Biochemist: How does a small helical protein grip a surface of strands and loops, where greasy side chains lie among charges and exposed backbone groups that water readily solvates? Our target is a TF-B3 domain-containing protein from Solanoideae.

Target sequence: MDKESTTTYQQAKAFKSKNPFIIAFMQPSYVSAPFNLSIASKFARKYFLENDGNLVLRVPGSGSWSVKCTIGTANAKVGSGWKAFVFENKLKVGDVCVFEVLKGQLFVDVIIFRAAGNTLVHDIDIVDVGNH

Starting minibinder, 71 residues: DISDLSNREALSMLIRIFARLGGRGLTEERVAVLEAVYKSKNRLAAFLKYIESLPPERREEFLRVYRELRQ

Folding the sequences together gives this model.
């Protein structure tokens, strides 16, 4: 009966592509201080090393962000630039991001699956909620 | 000297400079520049051409960030 809480999760897991991709579930440390996205180092080492870990994330139809991925032994961290991505895309705990590596292209595409209750009416939310 | 960058370094440096200049997403102009440099046969030449196209104020700021990152 808790399967509805997995609708966003199931939508993301049903994602299919010929391109390499990784699924990240937004956790508190990713979308609030310290704003450090953690990615499996094996994936990052294989696909994010070009340009010294400097990436351009693109949300199709929305925008693009420069970020820096630093690859360690166990985990890769996306830190620099990620905070801006979180704020401008209004990422919240429970959202799911798919990072799709586009072969021979500048961009890493990000497909965002919103958790139930995470509305996409961003302008209204910013004006009504952000000033307390 | 900025012309000492390799073609391989040009794209990486441009991404780093744009990341330092903003706490926001990339403008359409900057995305177009990044794509142009990425696709160029001579990435350094494309990078230098962009710098030369900038108004003096923006060029000054860009070069200041470049020098900080090169240290």
């Amino acid at each position: 009966m808790d399967k509805e809480s997995t609708t966003t999760y199931q939508q993301a897991k049903a994602f299919k592509s010929k391109n390499p991709f990784i699924i990240a579930f937004m956790q508190p440390s990713y979308v609030s201080a310290p704003f450090n996205l953690s990615i499996a180092s094996k994936f990052a080492r294989k696909y994010f090393l070009e340009n010294d870990g400097n990436l351009v994330l693109r949300v199709p139809g929305s925008g693009s962000w420069s970020v820096k991925c630093t690859i360690g032994t166990a985990n890769a961290k996306v830190g620099s630039g990620w905070k801006a991505f979180v704020f401008e895309n209004k990422l919240k705990v429970g959202d799911v991001c798919v990072f799709e590596v586009l072969k021979g292209q500048l961009f890493v595409d990000v497909i965002i699956f919103r958790a139930a209750g995470n509305t996409l009416v961003h302008d209204i939310d910013i004006v009504d909620v952000g000033n307390h | 000297d900025i012309s000492d960058l390799s073609n391989r370094e040009a794209l990486s440096m441009l991404i780093r400079i744009f990341a330092r200049l903003g706490g926001r997403g990339l403008t359409e102009e900057r995305v177009a520049v990044l794509e142009a440099v990425y696709k160029s046969k001579n990435r350094l030449a494309a990078f230098l051409k962009y710098i030369e196209s900038l108004p003096p104020e923006r060029r000054e700021e860009f070069l200041r960030v470049y020098r900080e990152l090169r240290q």

Structural biologist: It has to replace that water with groups of matching shape and chemistry. The structures and binding effects here, however plausible, are computed rather than measured.

Biochemist: The first step is I to G at position 15, in the binder's first helix, where isoleucine rests against target N54 and V56. Is that harmful or helpful?

Structural biologist: Very harmful, the predictions say, and no reliable bound arrangement emerges. Glycine probably costs both packing and helix stability. The start remains the best design so far.

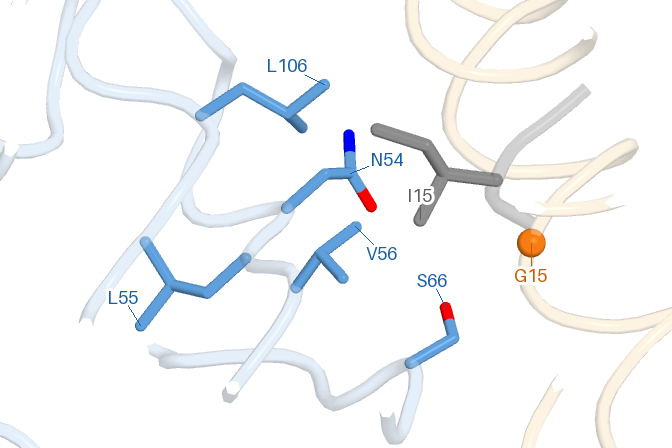
I to G at position 15, with the old side chain gray, the new residue orange and target residues, including N54 and V56, blue. Only one of the repeated predictions is pictured each time, with dashes for its possible hydrogen bonds; the text follows the consensus of the predictions, so the two can differ.

Biochemist: Next come L to A at position 11, R to Q at 16 and Y to Q at 38. The leucine touches target N51 and L106, the arginine N54. The tyrosine, on the second helix, lies along target G104 to L106, hydrogen-bonding to the backbone. How does this rank?

Structural biologist: Far below the start in predicted binding. Binder A11 only grazes target L106, Q16 still meets target N54, and Q38 shifts to target L106 and F107 without those bonds. Lost packing may matter, but the substitutions aren't separated.

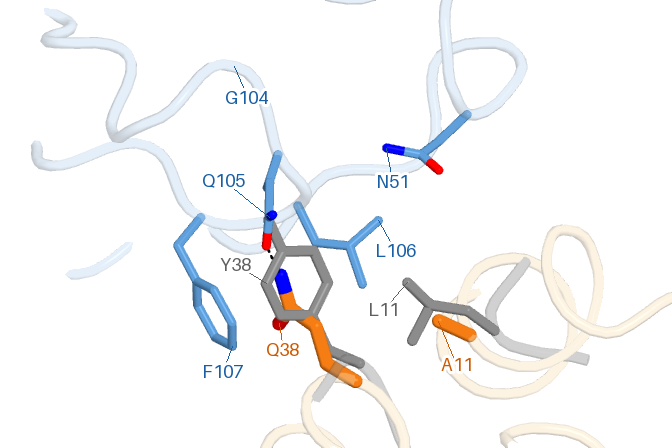
Y to Q at position 38 and L to A at 11, with target N51 and G104 to F107.

Biochemist: Take R to K at position 8, A to H at 19 and, in the binder's loop, R to E at 24. The originals only brush the target: D52, S66, and the W65, A84, E88 patch, respectively. Does this reduce affinity?

Structural biologist: Yes, predicted affinity falls. Binder H19 hydrogen-bonds to target S66, but E24 sits near target E88, which loses its bond to the binder's G25 backbone. Charge repulsion plausibly contributes.

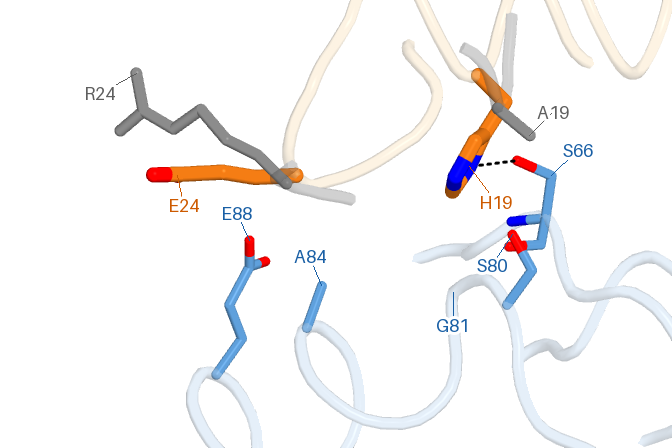
R to E at position 24 and A to H at 19, with target S66, A84 and E88.

Biochemist: What about L to V at position 26, E to D at 35 and Y to K at 38? The loop leucine pairs backbones with target S64 and packs against S64 and W65. The glutamate touches target F107, and the tyrosine holds the target's G104 loop. Harmful or helpful?

Structural biologist: Very harmful, apparently. No dependable complex is predicted, so contacts can't tell us why.

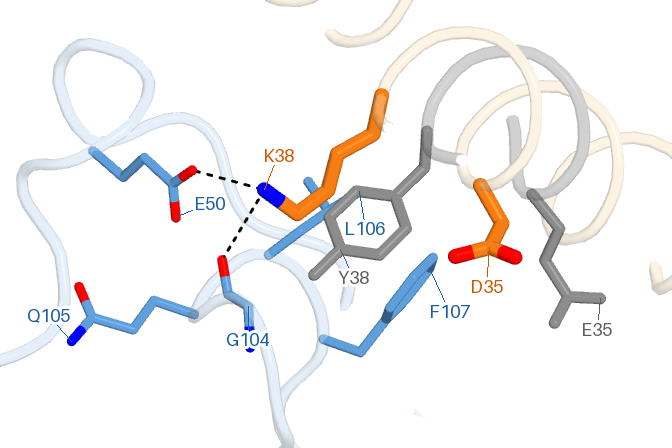
Y to K at position 38 and E to D at 35, with target E50 and G104 to F107.

Biochemist: And just E to D at position 35 and Y to K at 38, altering those same second-helix contacts? Where does that rank?

Structural biologist: Below the start in the predictions, though less severely. Binder K38 trades the tyrosine's hydrogen bonds for a salt bridge with target E50, and D35 loses target F107. The comparison suggests that valine at 26 adds damage of its own.

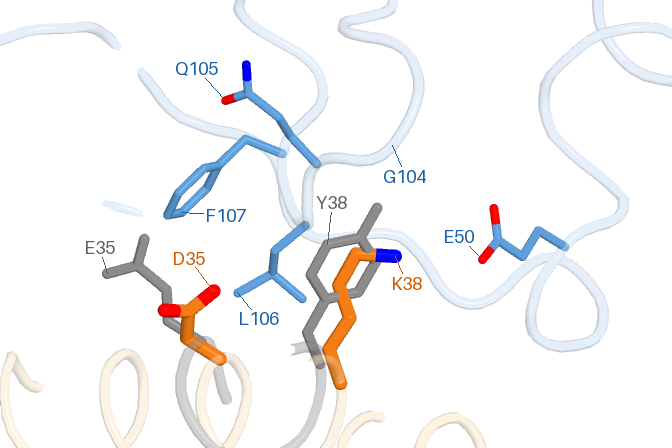
E to D at position 35 and Y to K at 38, beside target E50, L106 and F107.

Biochemist: Does L to N at position 26, replacing the leucine against target S64 and W65, reduce affinity?

Structural biologist: Yes, it's expected to. Asparagine keeps the backbone pairing and adds hydrogen bonds to target S64 and S66, but loses W65. Those bonds seemingly don't repay the lost nonpolar contact.

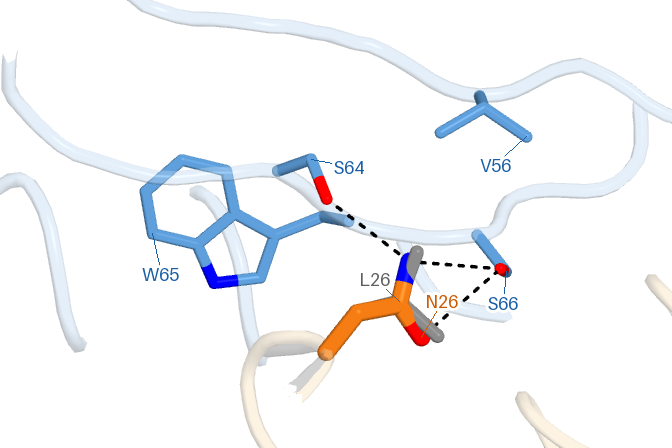
L to N at position 26, with target S64, W65 and S66.

Biochemist: Is L to Y at position 26, at that same contact with target S64 and W65, harmful or helpful?

Structural biologist: Strongly harmful in the modelling, with no trustworthy placement of the binder. The ring may be too bulky.

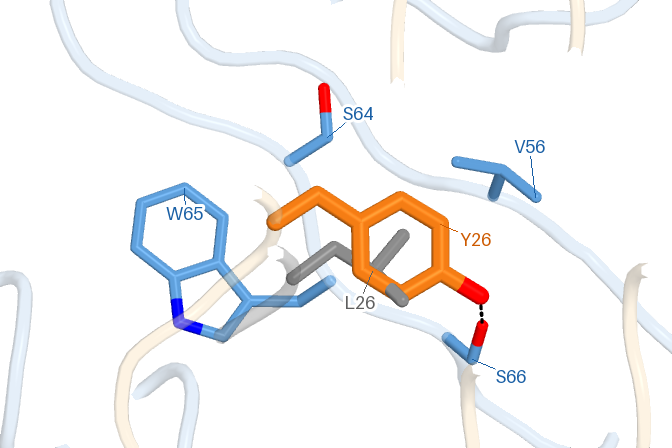
L to Y at position 26, with target V56, S64 and W65.

Biochemist: Now combine I to D at position 15, L to V at 26 and E to D at 35. The originals touch target N54 and V56, S64 and W65, and F107, respectively. How should that rank?

Structural biologist: Far below the start, with no convincing predicted complex. Burying a charge at 15 could be costly, though the other substitutions are suspects too.

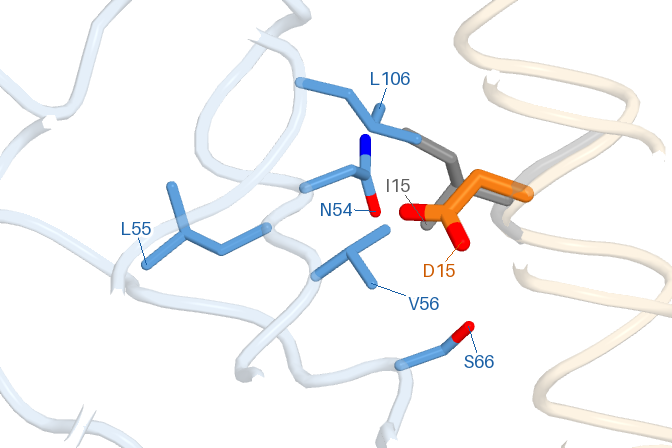
I to D at position 15, laid onto the earlier design's pose, with target N54, V56 and L106.

Biochemist: Do A to I at position 19 and L to F at 26 reduce affinity? The alanine skims target S66, while the leucine meets target S64 and W65.

Structural biologist: Yes, predicted affinity drops sharply, and the binding geometry is uncertain. Enlarging both residues may crowd that target strand.

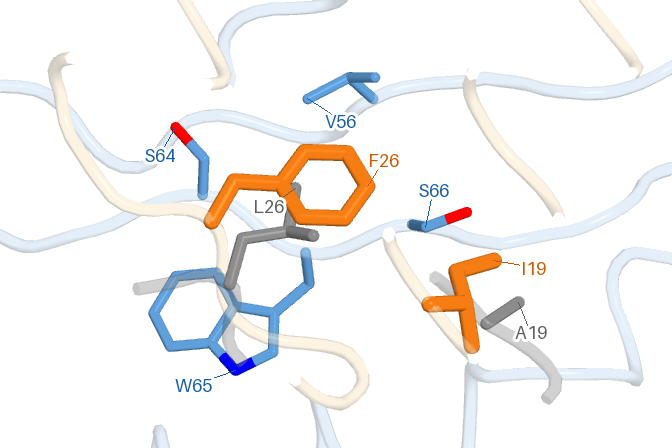
L to F at position 26 and A to I at 19, with target V56 and S64 to S66.

Biochemist: Consider R to Q at position 8, R to H at 16 and Y to F at 38. The first arginine grazes target D52, the second touches target N54, and the tyrosine bonds to the target's G104 and Q105 backbone. Harmful or helpful?

Structural biologist: Helpful, by prediction, and all three enter the best design so far. Binder Q8 hydrogen-bonds to target N51, H16 contacts target N54 and K68, and F38 lies against target Q105 and L106. The tyrosine hydroxyl looks dispensable here, though no single substitution earns the credit.

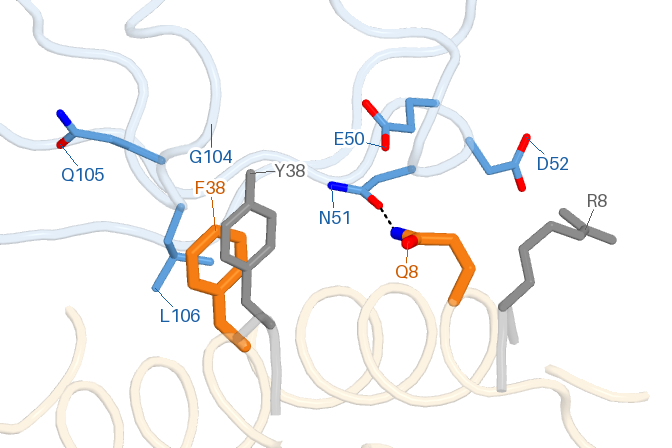
Y to F at position 38 and R to Q at 8, with target N51, Q105 and L106.

Biochemist: From that design, take R to M at position 20, L to V at 26 and F to G at 38. The arginine scarcely reaches target S80, the leucine meets target S64 and W65, and the ring covers target Q105 and L106. Where does this rank?

Structural biologist: Far below the best design so far, with no reliable predicted fit. Valine again accompanies a large loss, but glycine may also cost packing and loosen the helix.

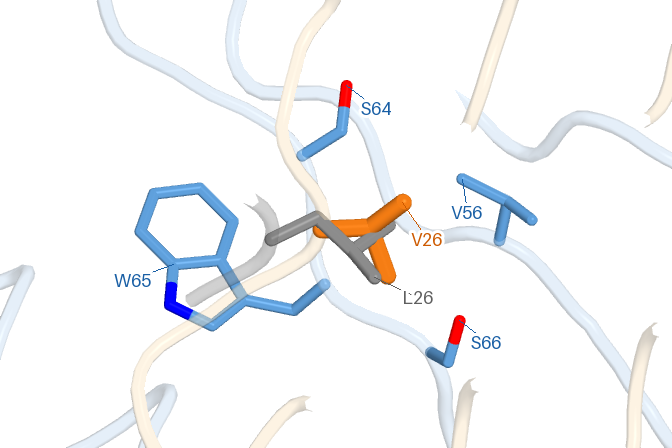
L to V at position 26, with target V56, S64 and W65.

Biochemist: Do R to P at position 24 and G to R at 25 reduce affinity? Both originals engage target E88, arginine through a salt bridge and glycine through its backbone.

Structural biologist: No, they raise predicted affinity, and both carry forward. Binder P24 pairs backbones with target S66 and nestles against target G81 and A84. Binder R25 takes over the salt bridge, lies against target W65 and hydrogen-bonds to the target's S62 backbone. Together they seem to fit the loop more closely, despite some lost first-helix contacts.

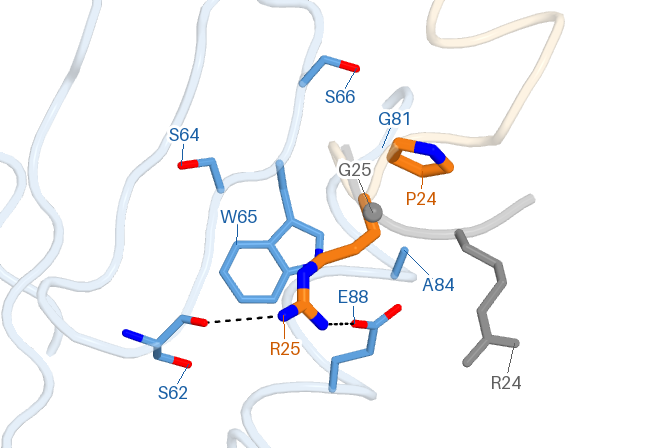
R to P at position 24 and G to R at 25, with the old binder laid onto the new pose, near target S62, W65, S66 and E88.

Biochemist: Is F to Q at position 38 harmful or helpful? The ring now spans target G104 to L106.

Structural biologist: Neither, apparently: predicted binding is about level, and phenylalanine stays. Glutamine contacts target L106 and F107, while binder E35 gains a salt bridge with target R58, perhaps compensating for the ring.

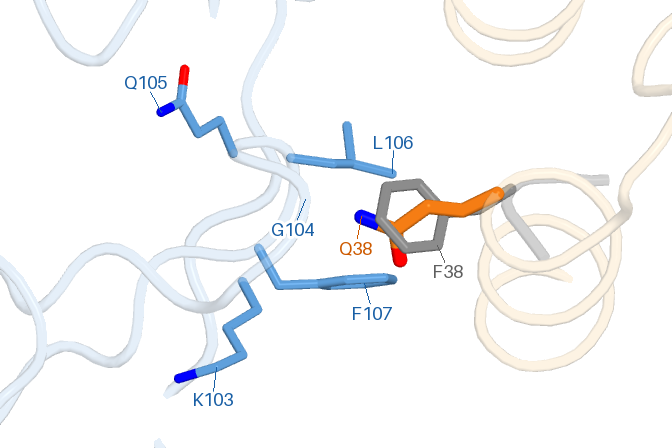
F to Q at position 38, with target K103 to F107.

Biochemist: How does L to A at position 11 rank alone? That leucine leans on target N51.

Structural biologist: Below the best design so far in modelled binding. Alanine hardly reaches that asparagine, and binder F38 moves toward it, leaving target G104 and Q105. Leucine may help position the ring.

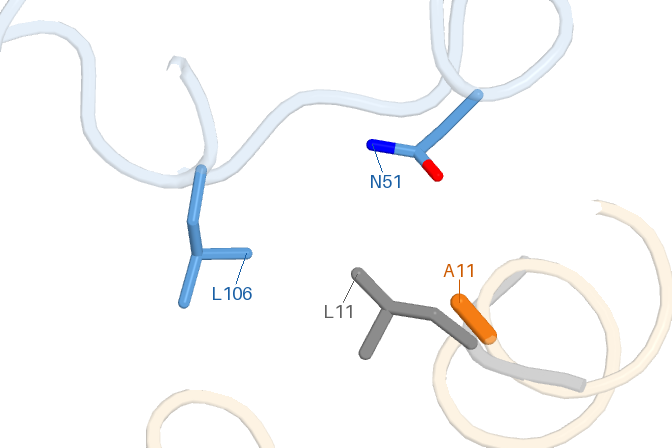
L to A at position 11, with target N51 and L106.

Biochemist: Do L to G at position 11, A to T at 19 and F to V at 38 reduce affinity? The originals meet target N51, S66 (faintly) and G104 to L106, respectively.

Structural biologist: Yes, computed affinity falls. Binder T19 hydrogen-bonds to target S66, but G11 has no steady contact and V38 keeps only target L106. Lost packing probably outweighs the new polar contacts.

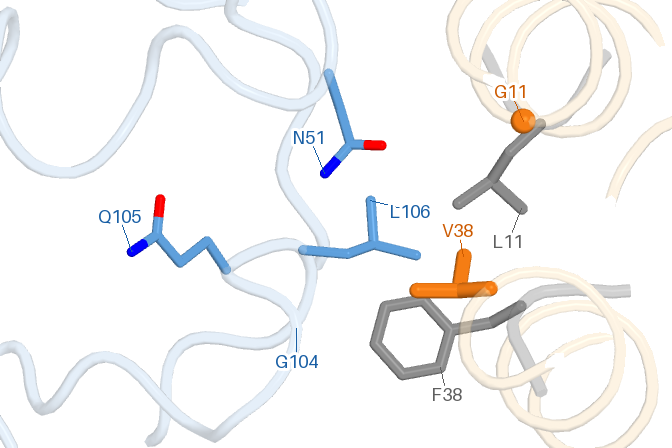
F to V at position 38 and L to G at 11, with target N51 and G104 to L106.

Biochemist: Is L to I at position 34 harmful or helpful? This second-helix leucine just brushes target V56 and L106.

Structural biologist: Helpful, the predictions suggest, so it's kept. Isoleucine only grazes target L106 and F107, while binder S12 gains a hydrogen bond to target N54 and binder F38 loses target Q105. The helices may settle differently, but the local contacts don't explain the gain.

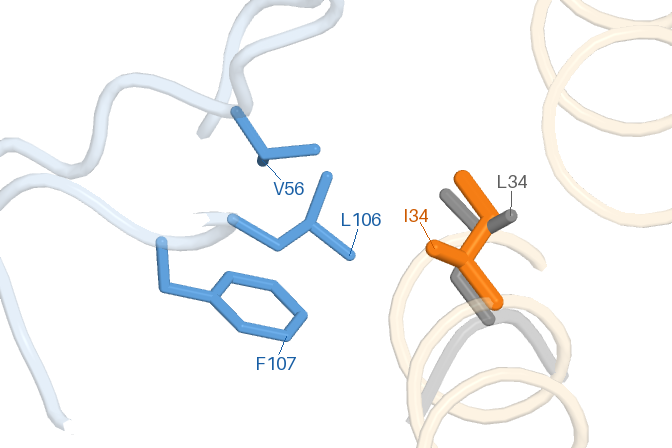
L to I at position 34, with target V56, L106 and F107.

Biochemist: Which design is best overall?

Structural biologist: That one, predicted to bind far better than the start. It carries Q8, H16, P24, R25, I34 and F38, and its interface is modelled with confidence.

Final sequence: DISDLSNQEALSMLIHIFARLGGPRLTEERVAVIEAVFKSKNRLAAFLKYIESLPPERREEFLRVYRELRQ

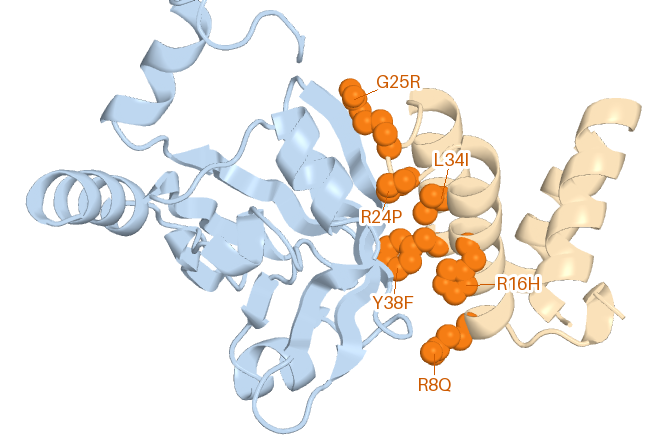
The final complex, with the target pale blue, the binder pale orange and side chains that differ from the start as orange spheres.

Biochemist: So what does this target want from a binder?

Structural biologist: The predictions favor a loop that pairs backbones with target S64 and S66. Leucine suits position 26, ahead of the polar, aromatic and beta-branched replacements tried. Proline at 24 and arginine at 25 are favored as a pair, the arginine engaging target W65 and E88.

On the first helix, they favor hydrogen-bonding side chains at 12 and 16 for target N54, with nonpolar bulk at 11 and 15. On the second, they favor isoleucine at 34, with binder V31 and E35 against target F107, and phenylalanine or glutamine at 38 against target L106. They argue against shrinking 11 or 15 and, more tentatively, against placing a negative charge beside target E88 or trading packing for extra polar bonds.